Substitutions in a minibinder against RadC

The target was the DNA repair protein RadC from Sphaerochaeta.

Target sequence: MRSEVMKKYENLKKQQLIDILVSMAVSETPSIGTPSEVYSRLIKCIPLEDFFFNEHFFSITLNGAHQVVDVHAITKGLVNRTLVHPREVFRPVILDNATAIVIAHNHPSGNLEPSMEDKDITMRLRQAGDILGIKVLDHLIFSPNGYHSMLENEEF

Starting binder sequence: GKAAVLRVLLRVYALLERVDRAASRVRNPRLRREYLAVVRRNDRRLGRVLRRLEAATDGDPAELHNQRYILNAIARGLRVKLREIARQ

Backbone model:
Amino acid sequence: MRSEVMKKYENLKKQQLIDILVSMAVSETPSIGTPSEVYSRLIKCIPLEDFFFNEHFFSITLNGAHQVVDVHAITKGLVNRTLVHPREVFRPVILDNATAIVIAHNHPSGNLEPSMEDKDITMRLRQAGDILGIKVLDHLIFSPNGYHSMLENEEF
Amino acid sequence: GKAAVLRVLLRVYALLERVDRAASRVRNPRLRREYLAVVRRNDRRLGRVLRRLEAATDGDPAELHNQRYILNAIARGLRVKLREIARQ
């Protein structure tokens, strides 16, 4: 397989890579959030009763150390680009002085597959975030039984 | 810092190589092509991470943390694919 990463790996012998790692200061910075950790925070934000009635759309704001600053409930109701507008998503994010967000919403059905509308909204929010200097890292679709990360599934 | 994230990158790259080897052994040609396409897409994603890490400094913790999150997500996706391939 010929690829950019394969070229870098082939051009860097294991010893060179080990030497690079040894020569760098080892950071004790808190671990960066994972999709699983974000999901754990989200599932606590919706009363079980509300989960089955409506789609709830959230932004999870992160500071420069990827500590969760806040979880913002953006909309309650059908997730579509009219209700989930960039101005509404990014208003609280800007006020938080966030540098990155994860966006998320639940499917009351429990089906974790992204819809076409979910993908469309994701693209629009990523583009807006790029202009604003706020990285949209991922979009999670979640239920009480688990989550689907679009980043994990190569949809980012 | 940067060293820690580079260590994660190397581990994810090793995981990608395991998926590549497993995908190459899949007998069904359509499934094999699909799995190898996953490998190629993730190889490009890891290339972007490497470029970002090469440009980053320890003075930009947000960028390093962004790349760490991306690497963790890629790793999880690859582990799922490896289990799928093992069932073939």

Nothing here was measured at the bench: the structures and the effects on binding were all computed.

We began with p.Pro61Thr + p.Ala62Ser, in the binder's third helix. Pro61 only grazed the target's Gly64, while Ala62 rested against that glycine and shared a backbone hydrogen bond with it. By the prediction, this binder should hold the target more avidly than the starting design, so both substitutions were carried forward. Thr61 still only grazed Gly64. Ser62 kept the alanine's contacts and added a hydrogen bond to the target's Thr99, while the second helix lost its salt bridges to the target's Glu4 and Lys8. A small hydroxyl finding a polar partner was a plausible reason for the gain, but the two substitutions were never separated.

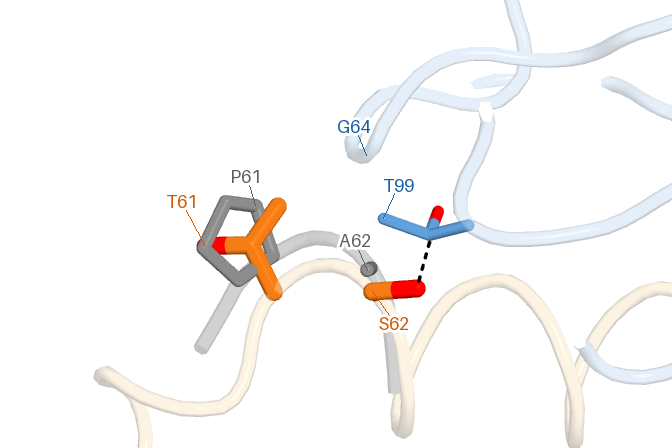
The p.Pro61Thr + p.Ala62Ser substitutions near the target's Gly64 and Thr99, with old side chains in gray, new ones in orange and target residues in blue. Throughout, dashed lines are the polar contacts of just the one model drawn; the text follows the consensus of the predictions, so the two can differ.

Next came p.Ala73Tyr, farther along the third helix, where the alanine nestled against the target's Pro35, Leu151 and Glu152. I'd call this a heavy loser for predicted binding, and the best design so far stood. The variant could not be placed on the target with confidence, so there were no new contacts to inspect. My inference was that a space suited to a methyl group could not take an aromatic ring.

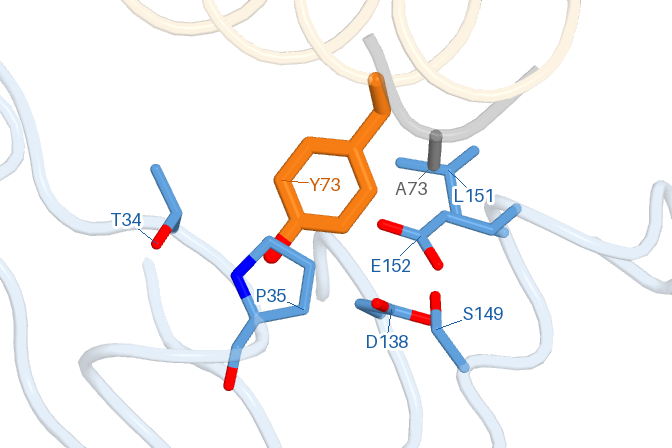
The p.Ala73Tyr substitution with the target's Pro35, Leu151, Glu152 and their neighbors.

In the second helix, we looked at p.Arg45Asn + p.Leu46Tyr. Arg45 made a hydrogen bond to the backbone of the target's Leu151 and lay against that residue and Glu154; Leu46 had no lasting contact with the target. With this pair, computed binding went sharply down, and neither substitution was kept. Again no reliable complex emerged. Asparagine may have been too short to reach the backbone as arginine had, or the tyrosine may have disturbed the binder's own packing.

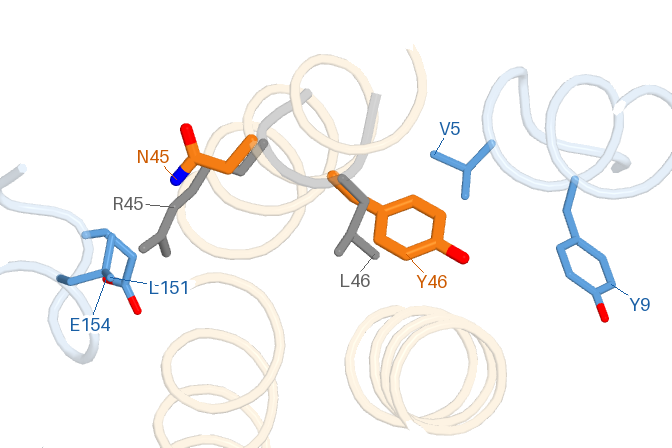
The p.Arg45Asn + p.Leu46Tyr substitutions with the target's Val5, Tyr9, Leu151 and Glu154.

Then we had p.Ser62Tyr + p.His65Asn. The binder's Ser62 was hydrogen bonded to the target's Gly64 and Thr99, and its His65 leaned on the target's Ala65 and His66. Compared with the best design so far, the pair was predicted to reduce affinity greatly, and it was dropped. The binding geometry was too uncertain to read. I suspected the tyrosine, since a large ring could crowd such a close approach between backbones, but the asparagine could not be cleared.

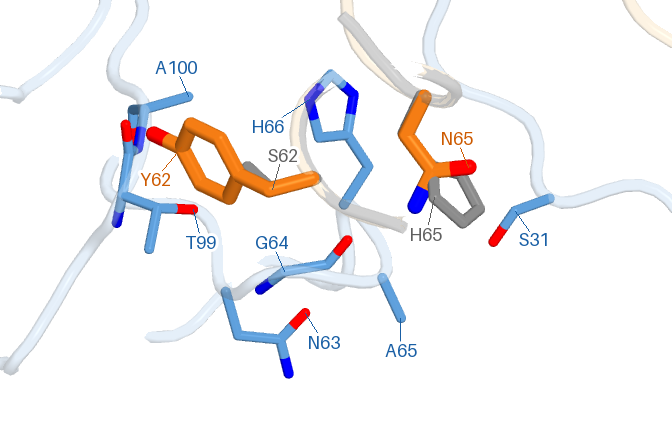
The p.Ser62Tyr + p.His65Asn variant laid onto the earlier design's pose, with the target's Gly64, Ala65, His66 and Thr99.

The following trial, p.Ala4Arg + p.Val12Gly, took us to the first helix, where neither original residue touched the target consistently. The resulting binder was expected to bind more avidly than the best design so far, and it took over that place. Arg4 just brushed the target's Asp19, and Gly12 made no stable contact. Elsewhere, the binder's Val38 and Asn42 lost their packing and hydrogen bond, respectively, with the target's Glu154. A weak attraction between arginine and aspartate was conceivable, but the contacts did not really explain the gain.

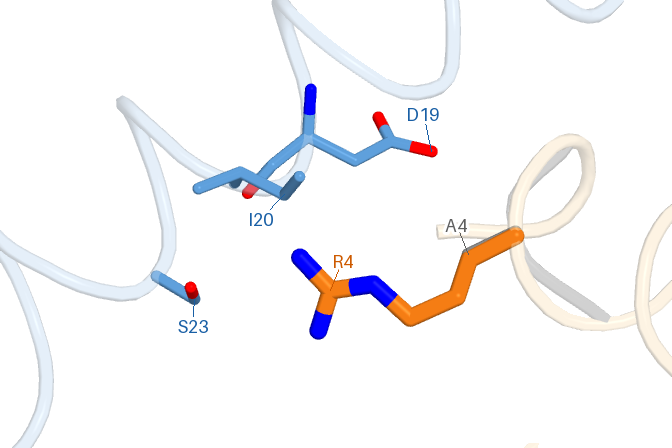
The p.Ala4Arg substitution near the target's Asp19, Ile20 and Ser23, with the old binder laid onto the new pose.

Back in the third helix, p.His65Tyr replaced the histidine that lay against the target's Ala65 and His66. I'd call it about neutral for modelled binding, and the histidine stayed. The tyrosine rested on the same residues. This suggested that the position offered a surface to lean on, with no particular need for histidine's ring nitrogens.

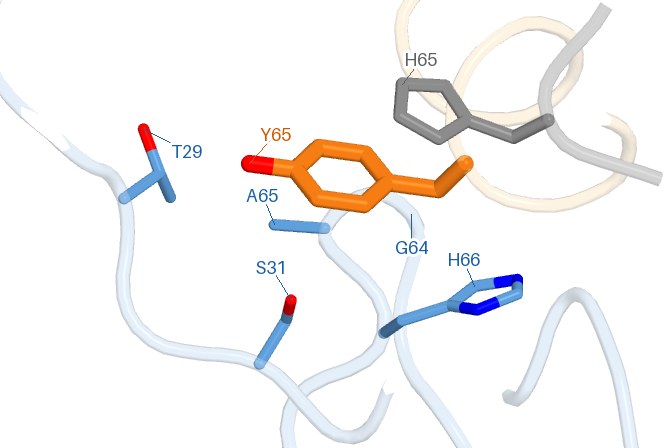
The p.His65Tyr substitution beside the target's Gly64, Ala65 and His66.

With p.Leu10Ala we returned to the first helix, where the leucine had only a glancing contact with the target's Leu12. When this substitution was made, predicted binding went up, and it joined the best design so far. The alanine had no persistent contact of its own, though the binder's Tyr69, over in the third helix, picked up packing against the target's Ile32. Losing the leucine may have let the binder settle a little differently, but the contacts offered no direct explanation.

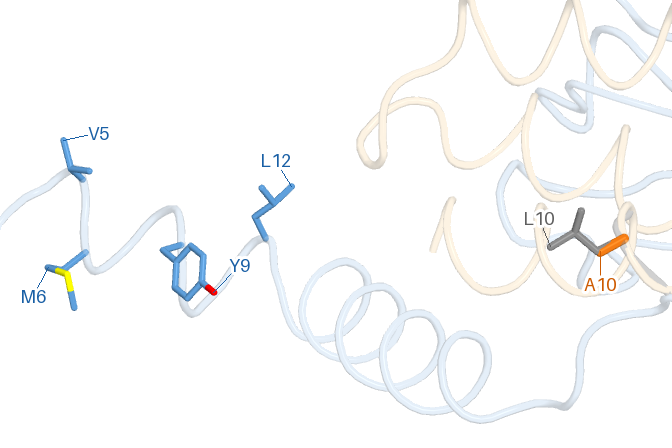
The p.Leu10Ala substitution near the target's Val5, Met6, Tyr9 and Leu12.

Our next pair was p.Asn42His + p.Tyr69Val. Asn42, in the second helix, scarcely reached the target's Glu154. Tyr69 spread across the target's Ile32, Gly33, Thr34, Pro35, Leu137, Asp138 and Leu151, and made a hydrogen bond to Asp138. Relative to the best design so far, the pair was predicted to weaken affinity severely, and it was set aside. The binder sat in a different pose, with His42 making no steady contact and Val69 against the target's Pro35, Leu151 and Glu152. Valine had neither the tyrosine's broad face nor its hydroxyl, which seemed the likelier cause, although this trial did not isolate it.

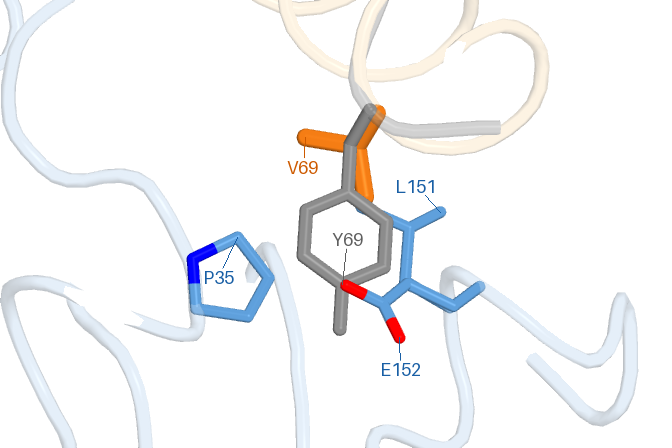
The p.Tyr69Val substitution with the target's Pro35, Leu151 and Glu152, with the old binder laid onto the new pose.

We then came to p.Leu50Arg, in the second helix. This leucine had touched the target's Lys8 in the starting design, but by now had no regular partner on the target. According to the model, the arginine version should bind more avidly than the best design so far, and it was carried forward. Arg50 had no regular partner either, and the binder's Tyr69 gave up its contact with the target's Ile32. Arginine generally suits a solvent-facing site better than leucine does, but nothing at the interface accounted for the improvement.

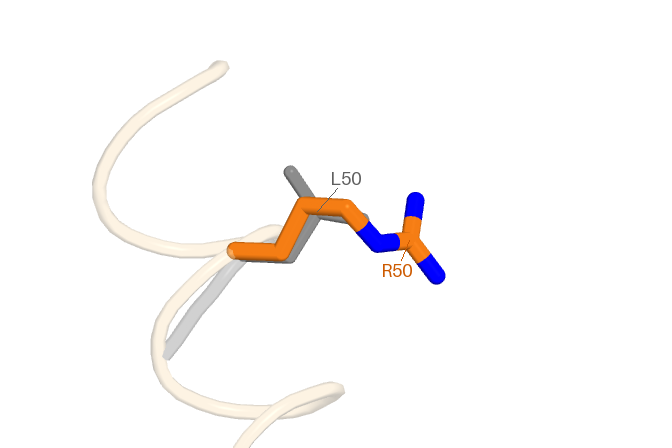
The p.Leu50Arg substitution, with no target residue close enough to be drawn.

Next was p.Ala73Val, at the alanine that sat against the target's Pro35, Leu151 and Glu152. I'd call this one a big loser for computed binding, so the alanine remained. Valine touched those same residues, and the binder's Asn42 even regained its hydrogen bond to the target's Glu154. Notice that keeping the same neighbors did not guarantee as good a fit. Taken with the tyrosine result, this suggested that even modest extra bulk held the helix away from the target; valine's branched side chain is also less comfortable in a helix.

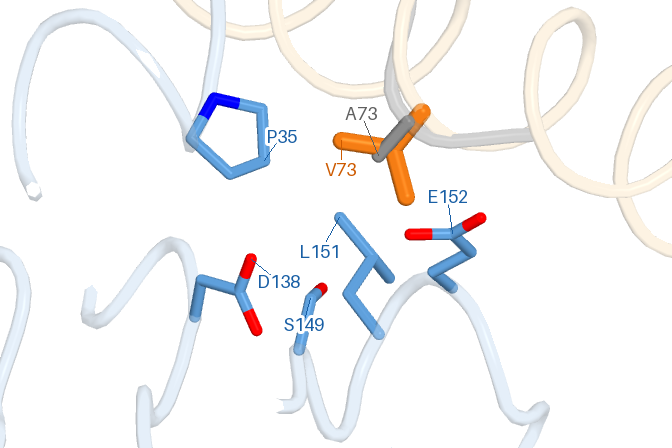
The p.Ala73Val substitution with the target's Pro35, Ser149, Leu151 and Glu152.

The substitution p.Arg68Asn changed a third-helix residue that lightly touched the target's Ser31, Ile32 and Gly33. With it, predicted binding more or less stayed put, and it was not adopted. Asn68 only skimmed Gly33, while the binder's Tyr69 recovered its contact with the target's Ile32. Apparently the arginine's length and charge contributed little at this edge of the interface.

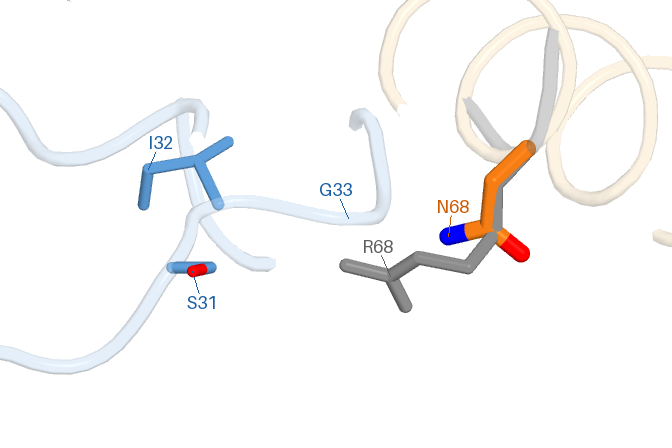
The p.Arg68Asn substitution beside the target's Ser31, Ile32 and Gly33.

One position along, p.Tyr69His replaced the ring that covered the target's Gly33, Thr34, Pro35, Leu137 and Leu151 and hydrogen bonded to its Asp138. Against the best design so far, this was predicted to cut affinity drastically, and the tyrosine was retained. No dependable pose was found. Because this substitution came alone, it tied the loss to position 69. Histidine, like valine before it, was probably too small to fill the site and too short to reach the aspartate.

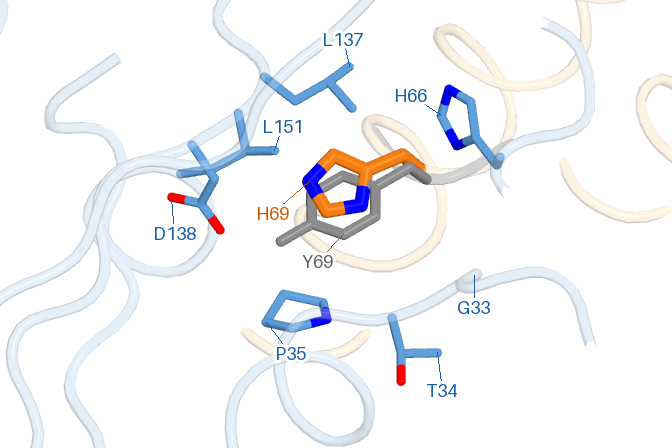
The p.Tyr69His variant laid onto the earlier design's pose, with the target's Gly33, Thr34, Pro35, Leu137, Asp138 and Leu151.

In p.Ser62Thr + p.Ala73Pro, the residues replaced were the serine bonded to the target's Gly64 and Thr99 and the alanine against its Pro35, Leu151 and Glu152. This binder was expected to bind far less avidly than the best design so far, and it went no further. Thr62 lost the serine's hydrogen bonds and only brushed the target's Gly64, His66 and Thr99. Pro73 kept the alanine's neighbors, and the binder's Asn42 bonded to the target's Glu154. Threonine's extra methyl could have spoiled a tight fit, and proline could have bent the helix; either might have been enough.

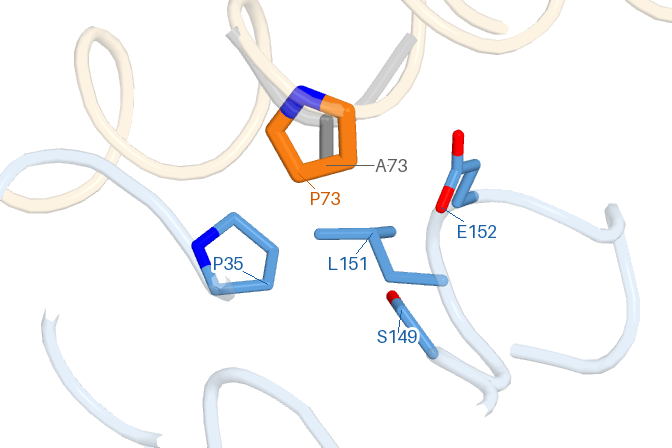
The p.Ala73Pro substitution with the target's Pro35, Ser149, Leu151 and Glu152.

Then came p.His65Pro + p.Ala73Ile. The histidine rested on the target's Ala65 and His66, and the alanine, as before, on its Pro35, Leu151 and Glu152. I'd call the pair a major loser in the prediction, and we kept neither. Pro65 touched only the target's His66, and Ile73 kept the alanine's partners. The binder's Asn42 gained its bond to the target's Glu154, but Ser62 lost its hold on the target's Gly64 and Thr99, and the binder's Arg52 came near the like-charged Lys135 of the target. Proline may have distorted the start of the helix, while isoleucine probably repeated valine's crowding.

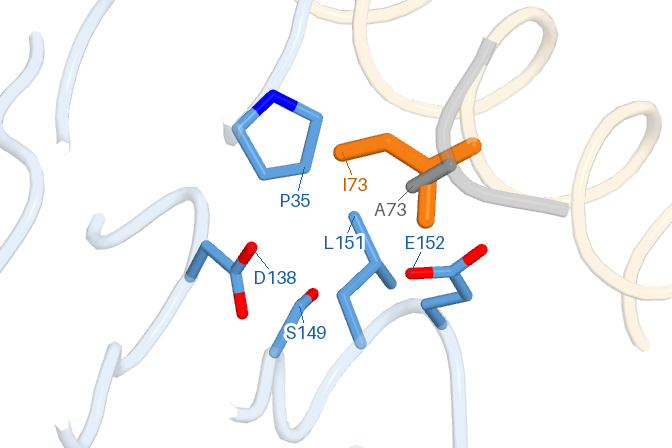
The p.Ala73Ile substitution with the target's Pro35, Asp138, Leu151 and Glu152.

We also examined p.His65Ser + p.Arg76Lys. The binder's His65 lay on the target's Ala65 and His66, while Arg76 made a hydrogen bond to the target's Tyr147 and a salt bridge with its Glu152. With both substitutions, modelled binding stayed about where it was, and the best design so far was unchanged. Ser65 touched the target's His66 and bonded to the backbone of its Gly64, as Ser62 lost its own backbone bond there and Thr61 gained contact with the target's Ala65. Lys76 kept the bond to Tyr147 and still lay against Glu152, without the salt bridge. Both positions may have been tolerant, or gains and losses may have cancelled.

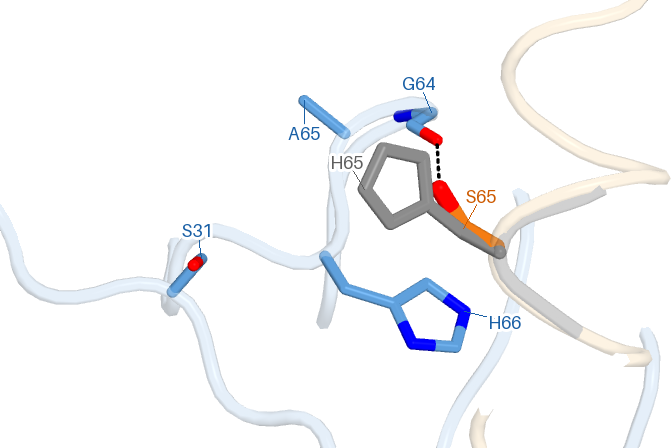
The p.His65Ser substitution beside the target's Ser31, Gly64, Ala65 and His66.

Another pair was p.Asn66Tyr + p.Ala73Phe. The binder's Asn66 hydrogen bonded to the target's His66 and lay against its Lys135 and Leu137, and Ala73 occupied its usual spot by the target's Pro35, Leu151 and Glu152. Compared with the best design so far, the pair was predicted to lower affinity steeply, and it was discarded. The complex could not be modelled with confidence. Given the earlier result with tyrosine at position 73, phenylalanine alone could have explained this, so we learned little about position 66.

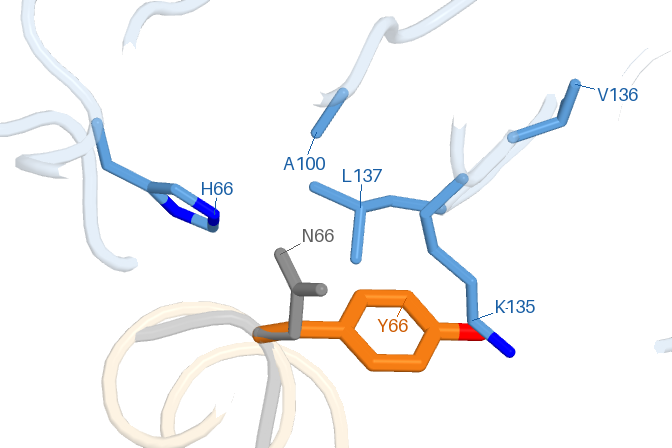
The p.Asn66Tyr substitution, with the variant laid onto the earlier design's pose, near the target's His66, Lys135 and Leu137.

The best design overall therefore carried p.Ala4Arg + p.Leu10Ala + p.Val12Gly + p.Leu50Arg + p.Pro61Thr + p.Ala62Ser. It was predicted to bind far better than the starting design, and its interface was modelled with confidence.

Final binder sequence: GKARVLRVLARGYALLERVDRAASRVRNPRLRREYLAVVRRNDRRLGRVRRRLEAATDGDTSELHNQRYILNAIARGLRVKLREIARQ

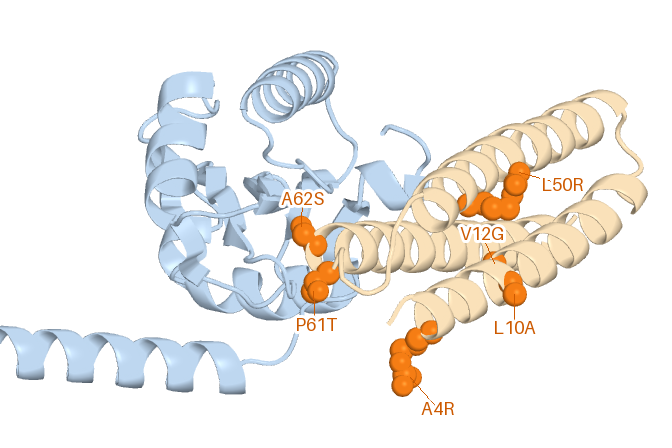
The whole final complex, with the target in pale blue, the binder in pale orange and the side chains that differ from the start as orange spheres.

So what did this target want? The predictions favored a binder whose third helix carried the interface, with tyrosine at 69 filling the site around the target's Pro35, Leu137 and Leu151 and bonding to its Asp138, and a small alanine at 73. They favored serine at 62, against the target's Gly64 and Thr99, although that position was only ever changed alongside another. The binder's Asn66 and Arg76 supplied polar contacts to the target's His66, Tyr147 and Glu152, and from the second helix Arg41 paired with the target's Glu154 while Arg45 reached the backbone of its Leu151. Their individual importance was not established.

There appeared to be latitude at the binder's positions 65 and 68, and perhaps for lysine at 76. Replacing the leucines at 10 and 50, outside the main contact, was favored for reasons that stayed unclear. What the predictions argued against was a smaller side chain at 69, anything bulkier than alanine at 73 and, less certainly, a larger residue at 62 or proline within the third helix.